The binder covers a surface of 1,4-dihydroxy-2-naphthoyl-CoA hydrolase, from the PVC group of bacteria, made up of an exposed strand edge, a neighbouring helix and nearby loops. All structures and effects on binding described here are computed, and would need to be confirmed by experiment.

Target sequence: MRRQQHYFQQYPGDPAPITVTIQRRLRFSEVDALGIAWHGRYLQFFEDAHTELMHKTGLTYDHYFKHDVAAPIVQAHVDYFAPLLLDEQFAVKATFFWCEGARLNVEYSVTKPNGELAATGFTVQMFYDIKTRKPCLLIPDIFQECLEQWKKGAFYD

Starting 63-residue minibinder: MFHFRFPDARLVNVEESPDGREVTYVYRYDDGDNVVYIYVYFRRDDDGRLWPVRIDIYVRPKR

Predicted complex (target, then binder):
């Protein structure tokens, strides 16, 4: 069994990472001519779990609009270990790591029902002011509220 | 926000290991505010087929 990749460090005193897991089944529209998931599709699998993570933590589109900020992805990474086959079930886990900056550091894993790790990866997002199109100098209120609730344990089941 | 424009990206470099077993395709596109680089890393099997092993995507603001 391949070792799971770890991309972000946890430091003493950091709140524990926040996780979500979704269940998927690979569709015909998501495979290439060989019947396996096209490699670019894994970013969309990550996005499915990322969306649920954002809903859990309150970092949703309507809050971004109210605060005139965006959090575009500035880096994305995928490691592939095993292909996903047509009609195969898989789980996508997103793990939100605490960091001291205005960044969203999220790790992902794709796991088959038999426990086999198919892929891992990460994304990094940074907050930008929509009107100036420049990085936010301070942690925006939407994220500061998220961080405060995180410290209070609001996002742990 | 995970909308990377792979169909709009142009292949700008191909790097191959001396033994031909590791191949990297580098794609680039301009999204107006940023230049996006996509590095797709492949391993070549004994039949000559390329299997993806890694992708890195970097979004860099224009100067």
């Amino acid at each position: 069994m391949r070792r799971q990749q770890h991309y972000f460090q946890q430091y003493p005193g950091d709140p524990a990472p926040i996780t979500v897991t979704i269940q998927r089944r690979l569709r015909f529209s998501e495979v290439d001519a060989l019947g396996i998931a096209w490699h670019g599709r894994y970013l969309q699998f990550f996005e499915d779990a990322h969306t649920e993570l954002m809903h859990k933590t309150g970092l949703t589109y309507d809050h971004y609009f109210k605060h005139d900020v965006a959090a575009p992805i500035v880096q994305a990474h995928v490691d592939y270990f095993a292909p996903l086959l047509l009609d195969e079930q898989f789980a996508v886990k997103a793990t939100f790591f605490w960091c001291e900056g205005a960044r969203l550091n999220v790790e992902y894993s794709v796991t088959k029902p038999n426990g086999e790790l198919a892929a891992t990866g990460f994304t990094v997002q940074m907050f930008y002011d929509i009107k100036t199109r420049k990085p936010c100098l301070l942690i925006p209120d939407i994220f500061q509220e998220c961080l405060e609730q995180w410290k209070k344990g609001a996002f742990y089941d | 926000m995970f909308h990377f424009r792979f169909p709009d990206a142009r292949l700008v470099n191909v790097e191959e290991s001396p033994d031909g077993r590791e191949v990297t395709y580098v794609y680039r596109y301009d999204d107006g505010d940023n230049v996006v680089y996509i590095y797709v890393y492949f391993r070549r099997d004994d039949d000559g087929r390329l299997w993806p092993v890694r992708i890195d995507i970097y979004v860099r603001p224009k100067r």

The binder's fourth strand pairs with the target strand running from Val74 to Tyr80. Near the binder's N-terminus, Phe2, Phe4 and Phe6 rest against the target's helix and adjacent residues. Each step swaps a binder residue in the running best.

## Step 1: I55L

I55L is predicted to improve binding and becomes the running best. On the binder's fourth strand, Ile55 packs against the target's His39 and Tyr80. Leu55 keeps Tyr80 and the backbone hydrogen bond to Val78, but trades His39 for Leu43 and the Val78 side chain, while binder Val40 picks up His39. Leucine branches farther from the backbone, which may suit this hydrophobic patch between helix and strand.

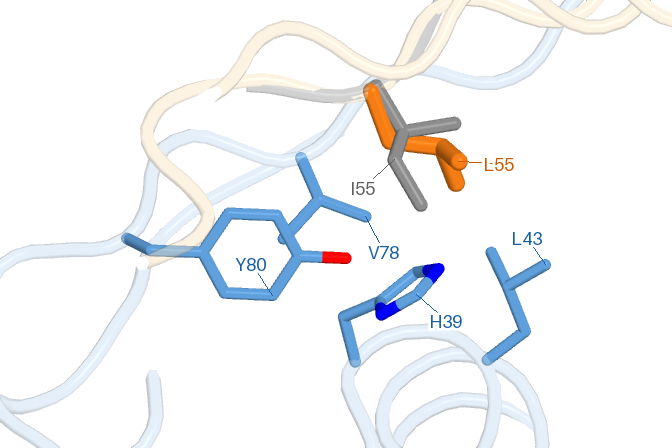
I55L beside target His39, Leu43, Val78 and Tyr80, with the old side chain gray, the new one orange and target residues blue. In every panel, a dashed line is a polar contact in that particular model; a bond that most other predictions lack is treated as absent in the text.

## Step 2: I57S

Predicted affinity falls with I57S, farther along the same strand. Serine retains isoleucine's backbone hydrogen bond and packing with target Ala76, but binder Phe2 loses target Phe46 and Thr123, and binder Phe6 loses Leu43. Although hydrogen bonds appear elsewhere, a small polar residue probably gives these rings less support.

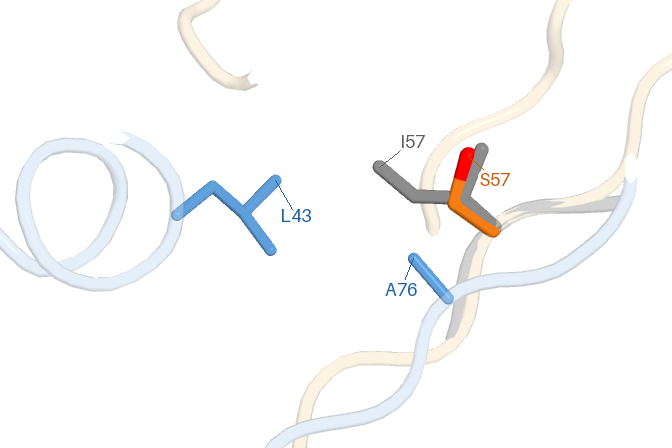
I57S with target Leu43 and Ala76.

## Step 3: I57F

I57F scores below the running best. The ring keeps the Ala76 contacts and adds target Ile73 and Gln75, yet binder Tyr58 leaves Gln75 and binder Phe6 leaves Leu43. A rigid ring may gain its contacts by displacing its neighbours.

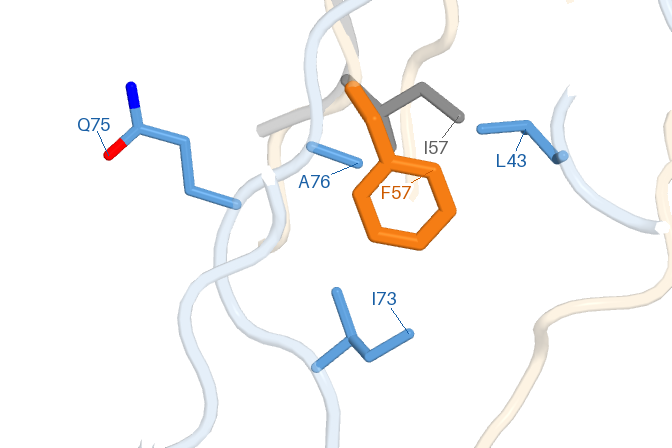
I57F with target Leu43, Ile73, Gln75 and Ala76.

## Step 4: R49N

R49N leaves predicted affinity about level, and Arg49 stays. The arginine, early in the fourth strand, lies against Leu34 in a target loop, whereas asparagine makes no lasting contact. That peripheral packing seems to contribute little.

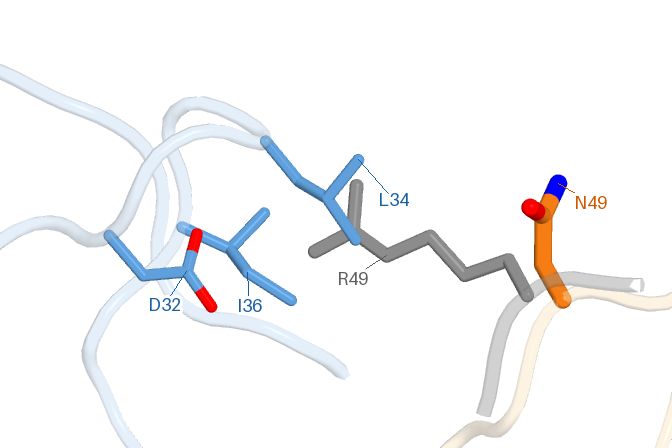
R49N near target Asp32, Leu34 and Ile36.

## Step 5: F2V

F2V is predicted to impair binding. From the binder's N-terminal loop, Phe2 touches target Phe46, Glu47, His50, Ile73, Tyr108 and Thr123. Valine reaches only Ile73, and binder Phe6 also loses Leu43. This largely aromatic pocket appears to need more bulk than valine offers.

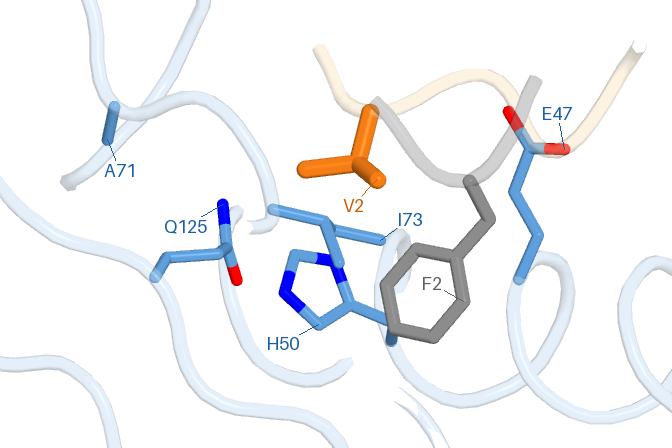
F2V, with the old binder overlaid on the new pose, near target Glu47, His50, Ala71, Ile73 and Gln125.

## Step 6: P52I

With P52I, predicted affinity falls. Isoleucine meets target His39 and Tyr80 just as proline does from the fourth strand, but binder Phe6, Val40 and Arg49 lose target Gly40, His39 and Leu34, respectively. Proline's constrained backbone may help position the surrounding residues.

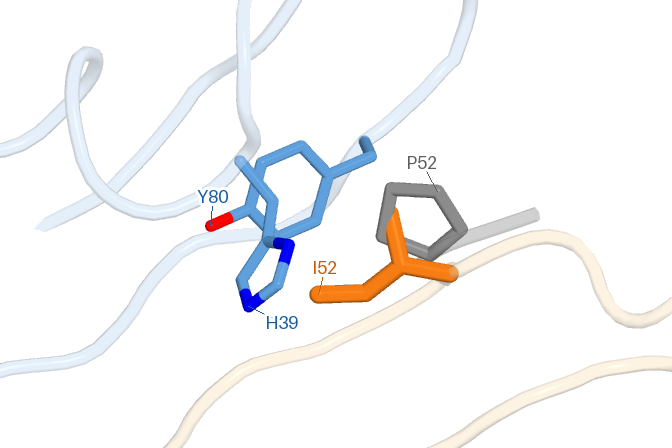
P52I with target His39 and Tyr80.

## Step 7: P52L

P52L also scores below the running best. Leucine preserves the packing on target His39 and Tyr80, but binder Val40 and Arg49 again lose their partners, and binder Trp51 leaves Ile36. Hydrophobic character alone does not seem to replace proline's shape.

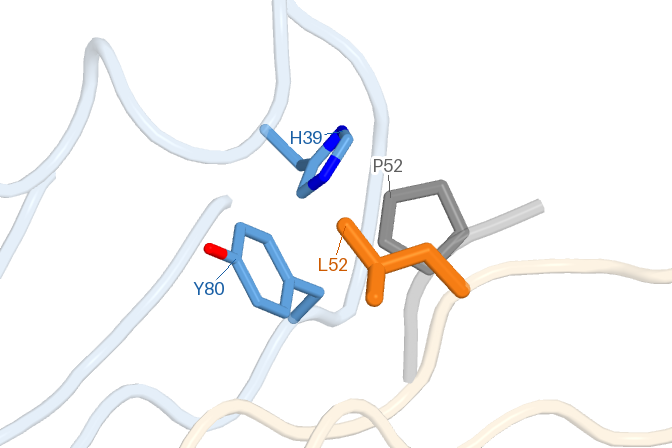
P52L with target His39 and Tyr80.

## Step 8: I57M

I57M scores about the same as the running best, so Ile57 is kept. Methionine holds both the backbone bond and the packing with target Ala76, and extends to Ile73. A flexible nonpolar chain apparently fits here without displacing its neighbours, though the added reach brings no clear benefit.

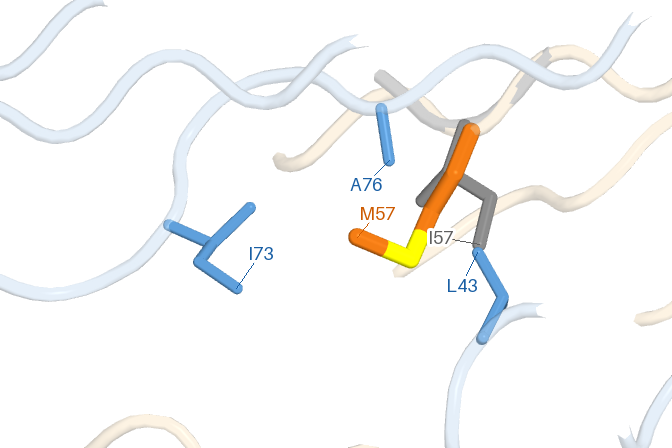
I57M with target Leu43, Ile73 and Ala76.

## Step 9: V40L

V40L, on the binder's third strand, is predicted to impair binding. Valine packs against target His39, which leucine only grazes, and binder Phe6 loses target Gly40. The longer side chain may fit poorly, and leucine lacks the branching next to the backbone that favors strands.

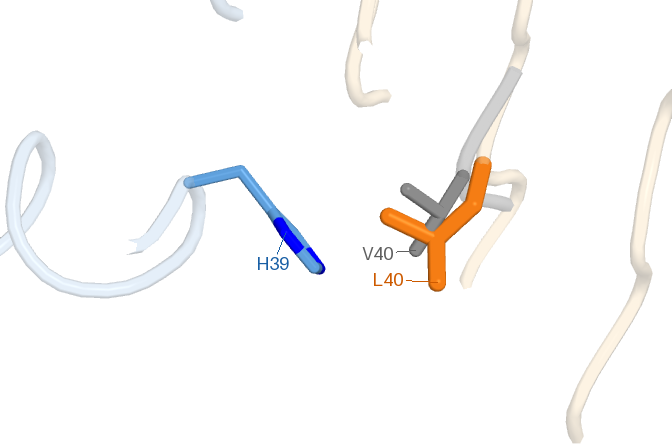
V40L beside target His39.

## Step 10: L55F

Predicted affinity falls sharply with L55F. Leu55 nestles among target Leu43, Val78 and Tyr80, but the phenylalanine variant cannot be placed reliably on the target, so its contacts are unknown. The ring is plausibly too large for this space.

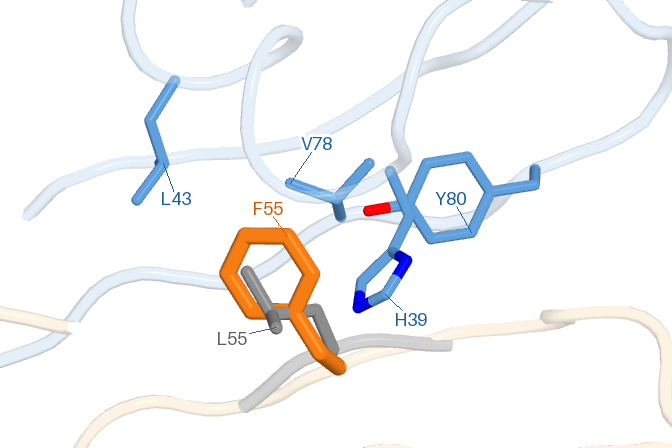
L55F with target His39, Leu43, Val78 and Tyr80.

## Step 11: V59S

V59S scores below the running best. At the far end of the paired strand, both residues touch target Val74 and form a backbone hydrogen bond to it, so the contacts do not explain the drop. Serine's smaller nonpolar surface and weaker strand preference are possible causes.

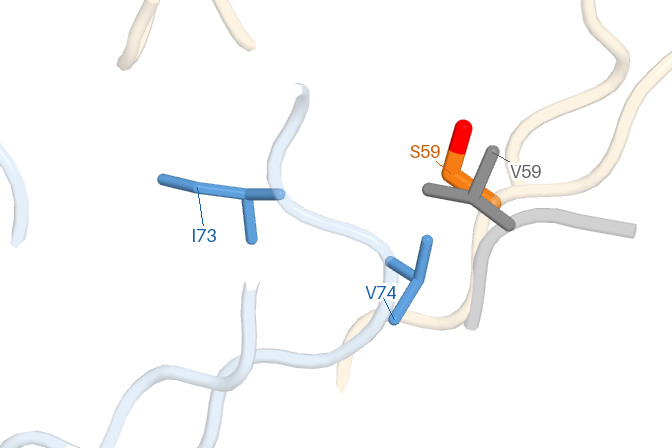
V59S with target Ile73 and Val74.

## Step 12: V53I

Predicted affinity is essentially unchanged by V53I, and valine is retained. Either residue meets the target only through a backbone hydrogen bond to Tyr80. Both are nonpolar and favor strands, which probably makes them interchangeable here.

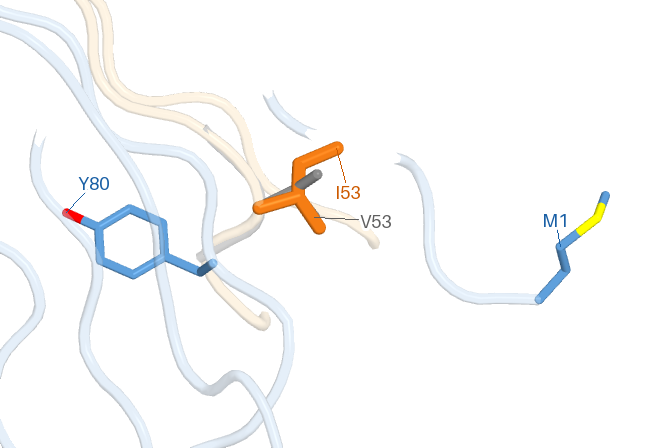
V53I near target Met1 and Tyr80.

## Step 13: I57E

I57E is predicted to impair binding severely. Isoleucine sits against target Ala76, whereas no dependable binding arrangement emerges with glutamate. Burying a negative charge in these nonpolar surroundings would be costly, a reading consistent with the tolerance for methionine and the loss with serine.

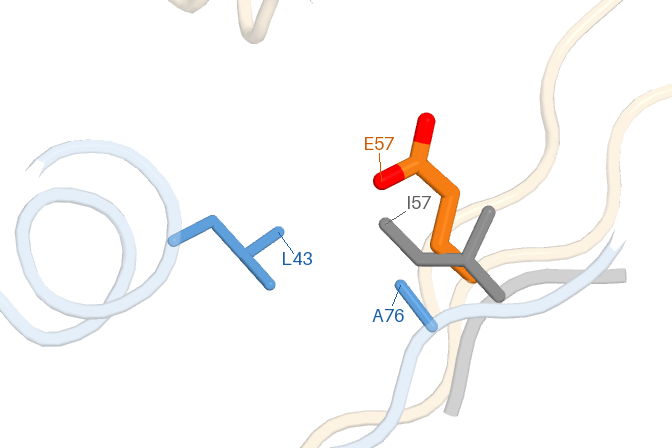
I57E with target Leu43 and Ala76.

## Step 14: P52G

P52G lowers predicted affinity. Glycine forms a backbone hydrogen bond to target His39 but gives up proline's packing on His39 and Tyr80, and binder Val40, Arg49 and Trp51 lose their target contacts. Larger and smaller replacements alike disturb the neighbours, suggesting that proline's ring organizes this region.

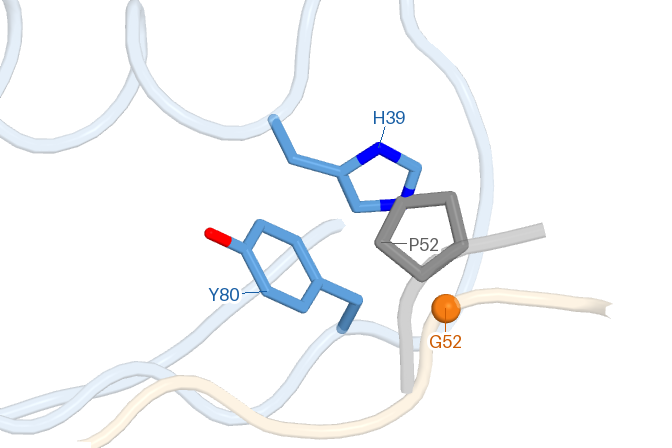
P52G with target His39 and Tyr80.

## Step 15: R54L

R54L scores far below the running best. Leucine packs against target His77 from the fourth strand, as arginine does. Only binder Arg49's contact with Leu34 disappears, and step 4 suggests that it is dispensable, so the contacts leave the large drop unexplained. Arginine's charge might matter near target Asp79, although no salt bridge is seen.

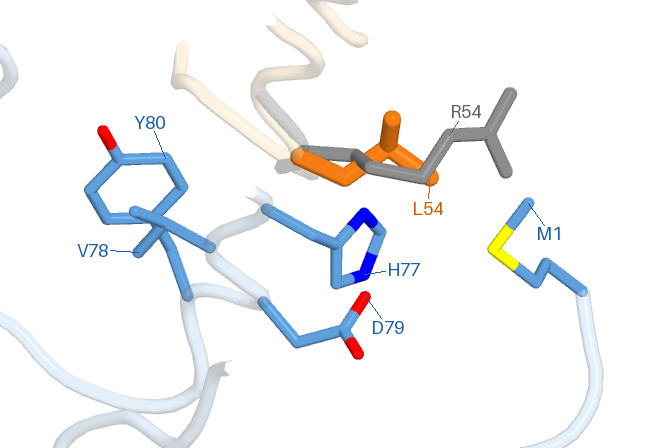
R54L with target Met1, His77, Val78, Asp79 and Tyr80.

## Step 16: V40T

Predicted affinity rises with V40T, which joins I55L in the running best. Threonine only brushes target His39, where valine packs against it, so added contact does not account for the gain. Unlike leucine, which also sits loosely there, threonine keeps valine's size and branching, and its hydroxyl may suit the polar histidine nearby.

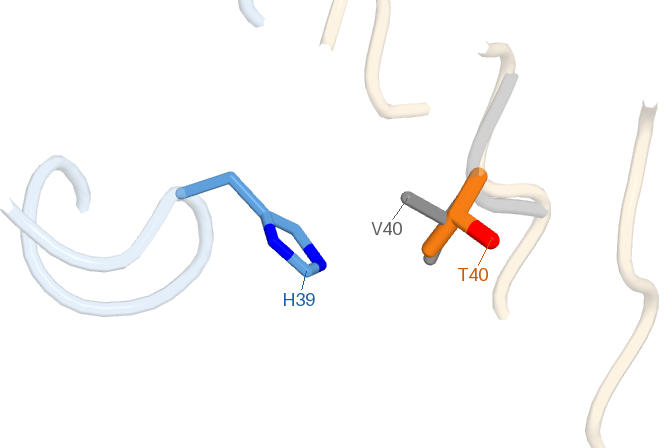
V40T beside target His39.

## Step 17: N34F

N34F makes no appreciable difference to predicted binding and is not carried forward. Neither residue at this third-strand position holds a contact with the target, so the ring probably has nothing there to pack against. Elsewhere, binder Ile57 gains packing on target Ala76 while binder Phe2 loses Tyr108.

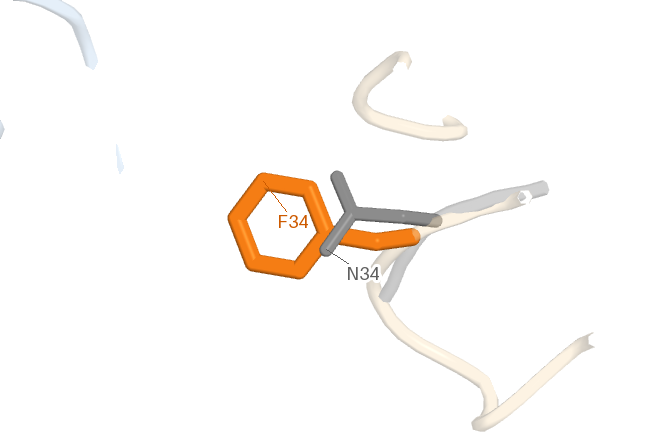
N34F, with no target residue close enough to be drawn.

## Step 18: V53T

V53T is predicted to impair binding. The backbone hydrogen bond to target Tyr80 persists, and binder Trp51 and Ile57 gain packing on Pro83 and Ala76, but the salt bridge from binder Asp33 to target Arg133 is lost. Since isoleucine is tolerated, a nonpolar side chain here may help hold the binder's shape.

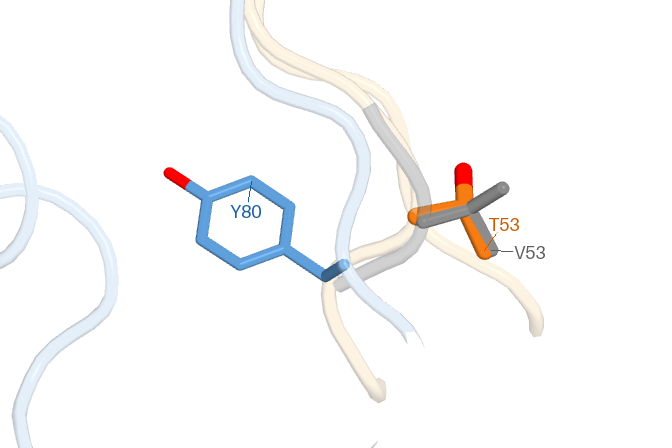
V53T beside target Tyr80.

## The final design and what the target favors

The best design overall carries I55L+V40T and scores far above the starting binder, with a confidently predicted interface.

Final sequence: MFHFRFPDARLVNVEESPDGREVTYVYRYDDGDNVVYIYTYFRRDDDGRLWPVRLDIYVRPKR

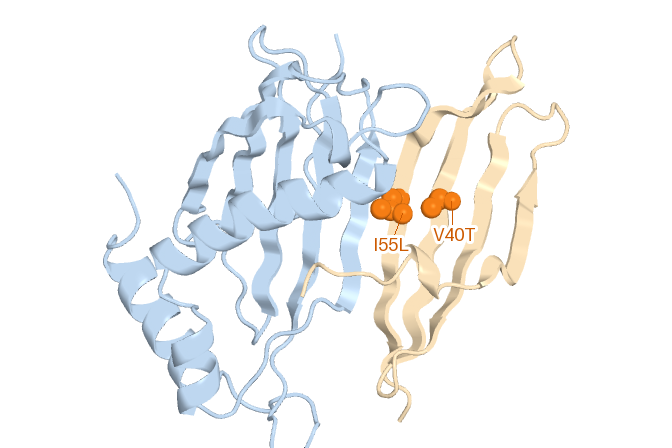
The whole final complex, with the target pale blue, the binder pale orange and side chains that differ from the start as orange spheres.

The predictions favor a binder strand that pairs with the target's exposed edge, with backbone hydrogen bonds from binder positions 53, 55, 57 and 59 to Tyr80, Val78, Ala76 and Val74. Along it, they prefer nonpolar side chains of moderate size: valine or isoleucine at 53, leucine at 55, isoleucine or methionine at 57, and valine at 59.

Around that strand, the computed results favor the binder's Phe2 in the pocket formed by target Phe46, His50, Ile73 and their neighbours, Pro52 against His39 and Tyr80, Arg54 beside His77, and a compact Thr40 near His39. Binder positions 34 and 49 tolerate the swaps tried.

The changes predicted to cost most are an aromatic ring at binder position 55, a negative charge at 57 and leucine in place of Arg54. The predictions also argue against small polar residues at 53, 57 or 59, phenylalanine at 57, leucine at 40, shrinking Phe2 and replacing Pro52.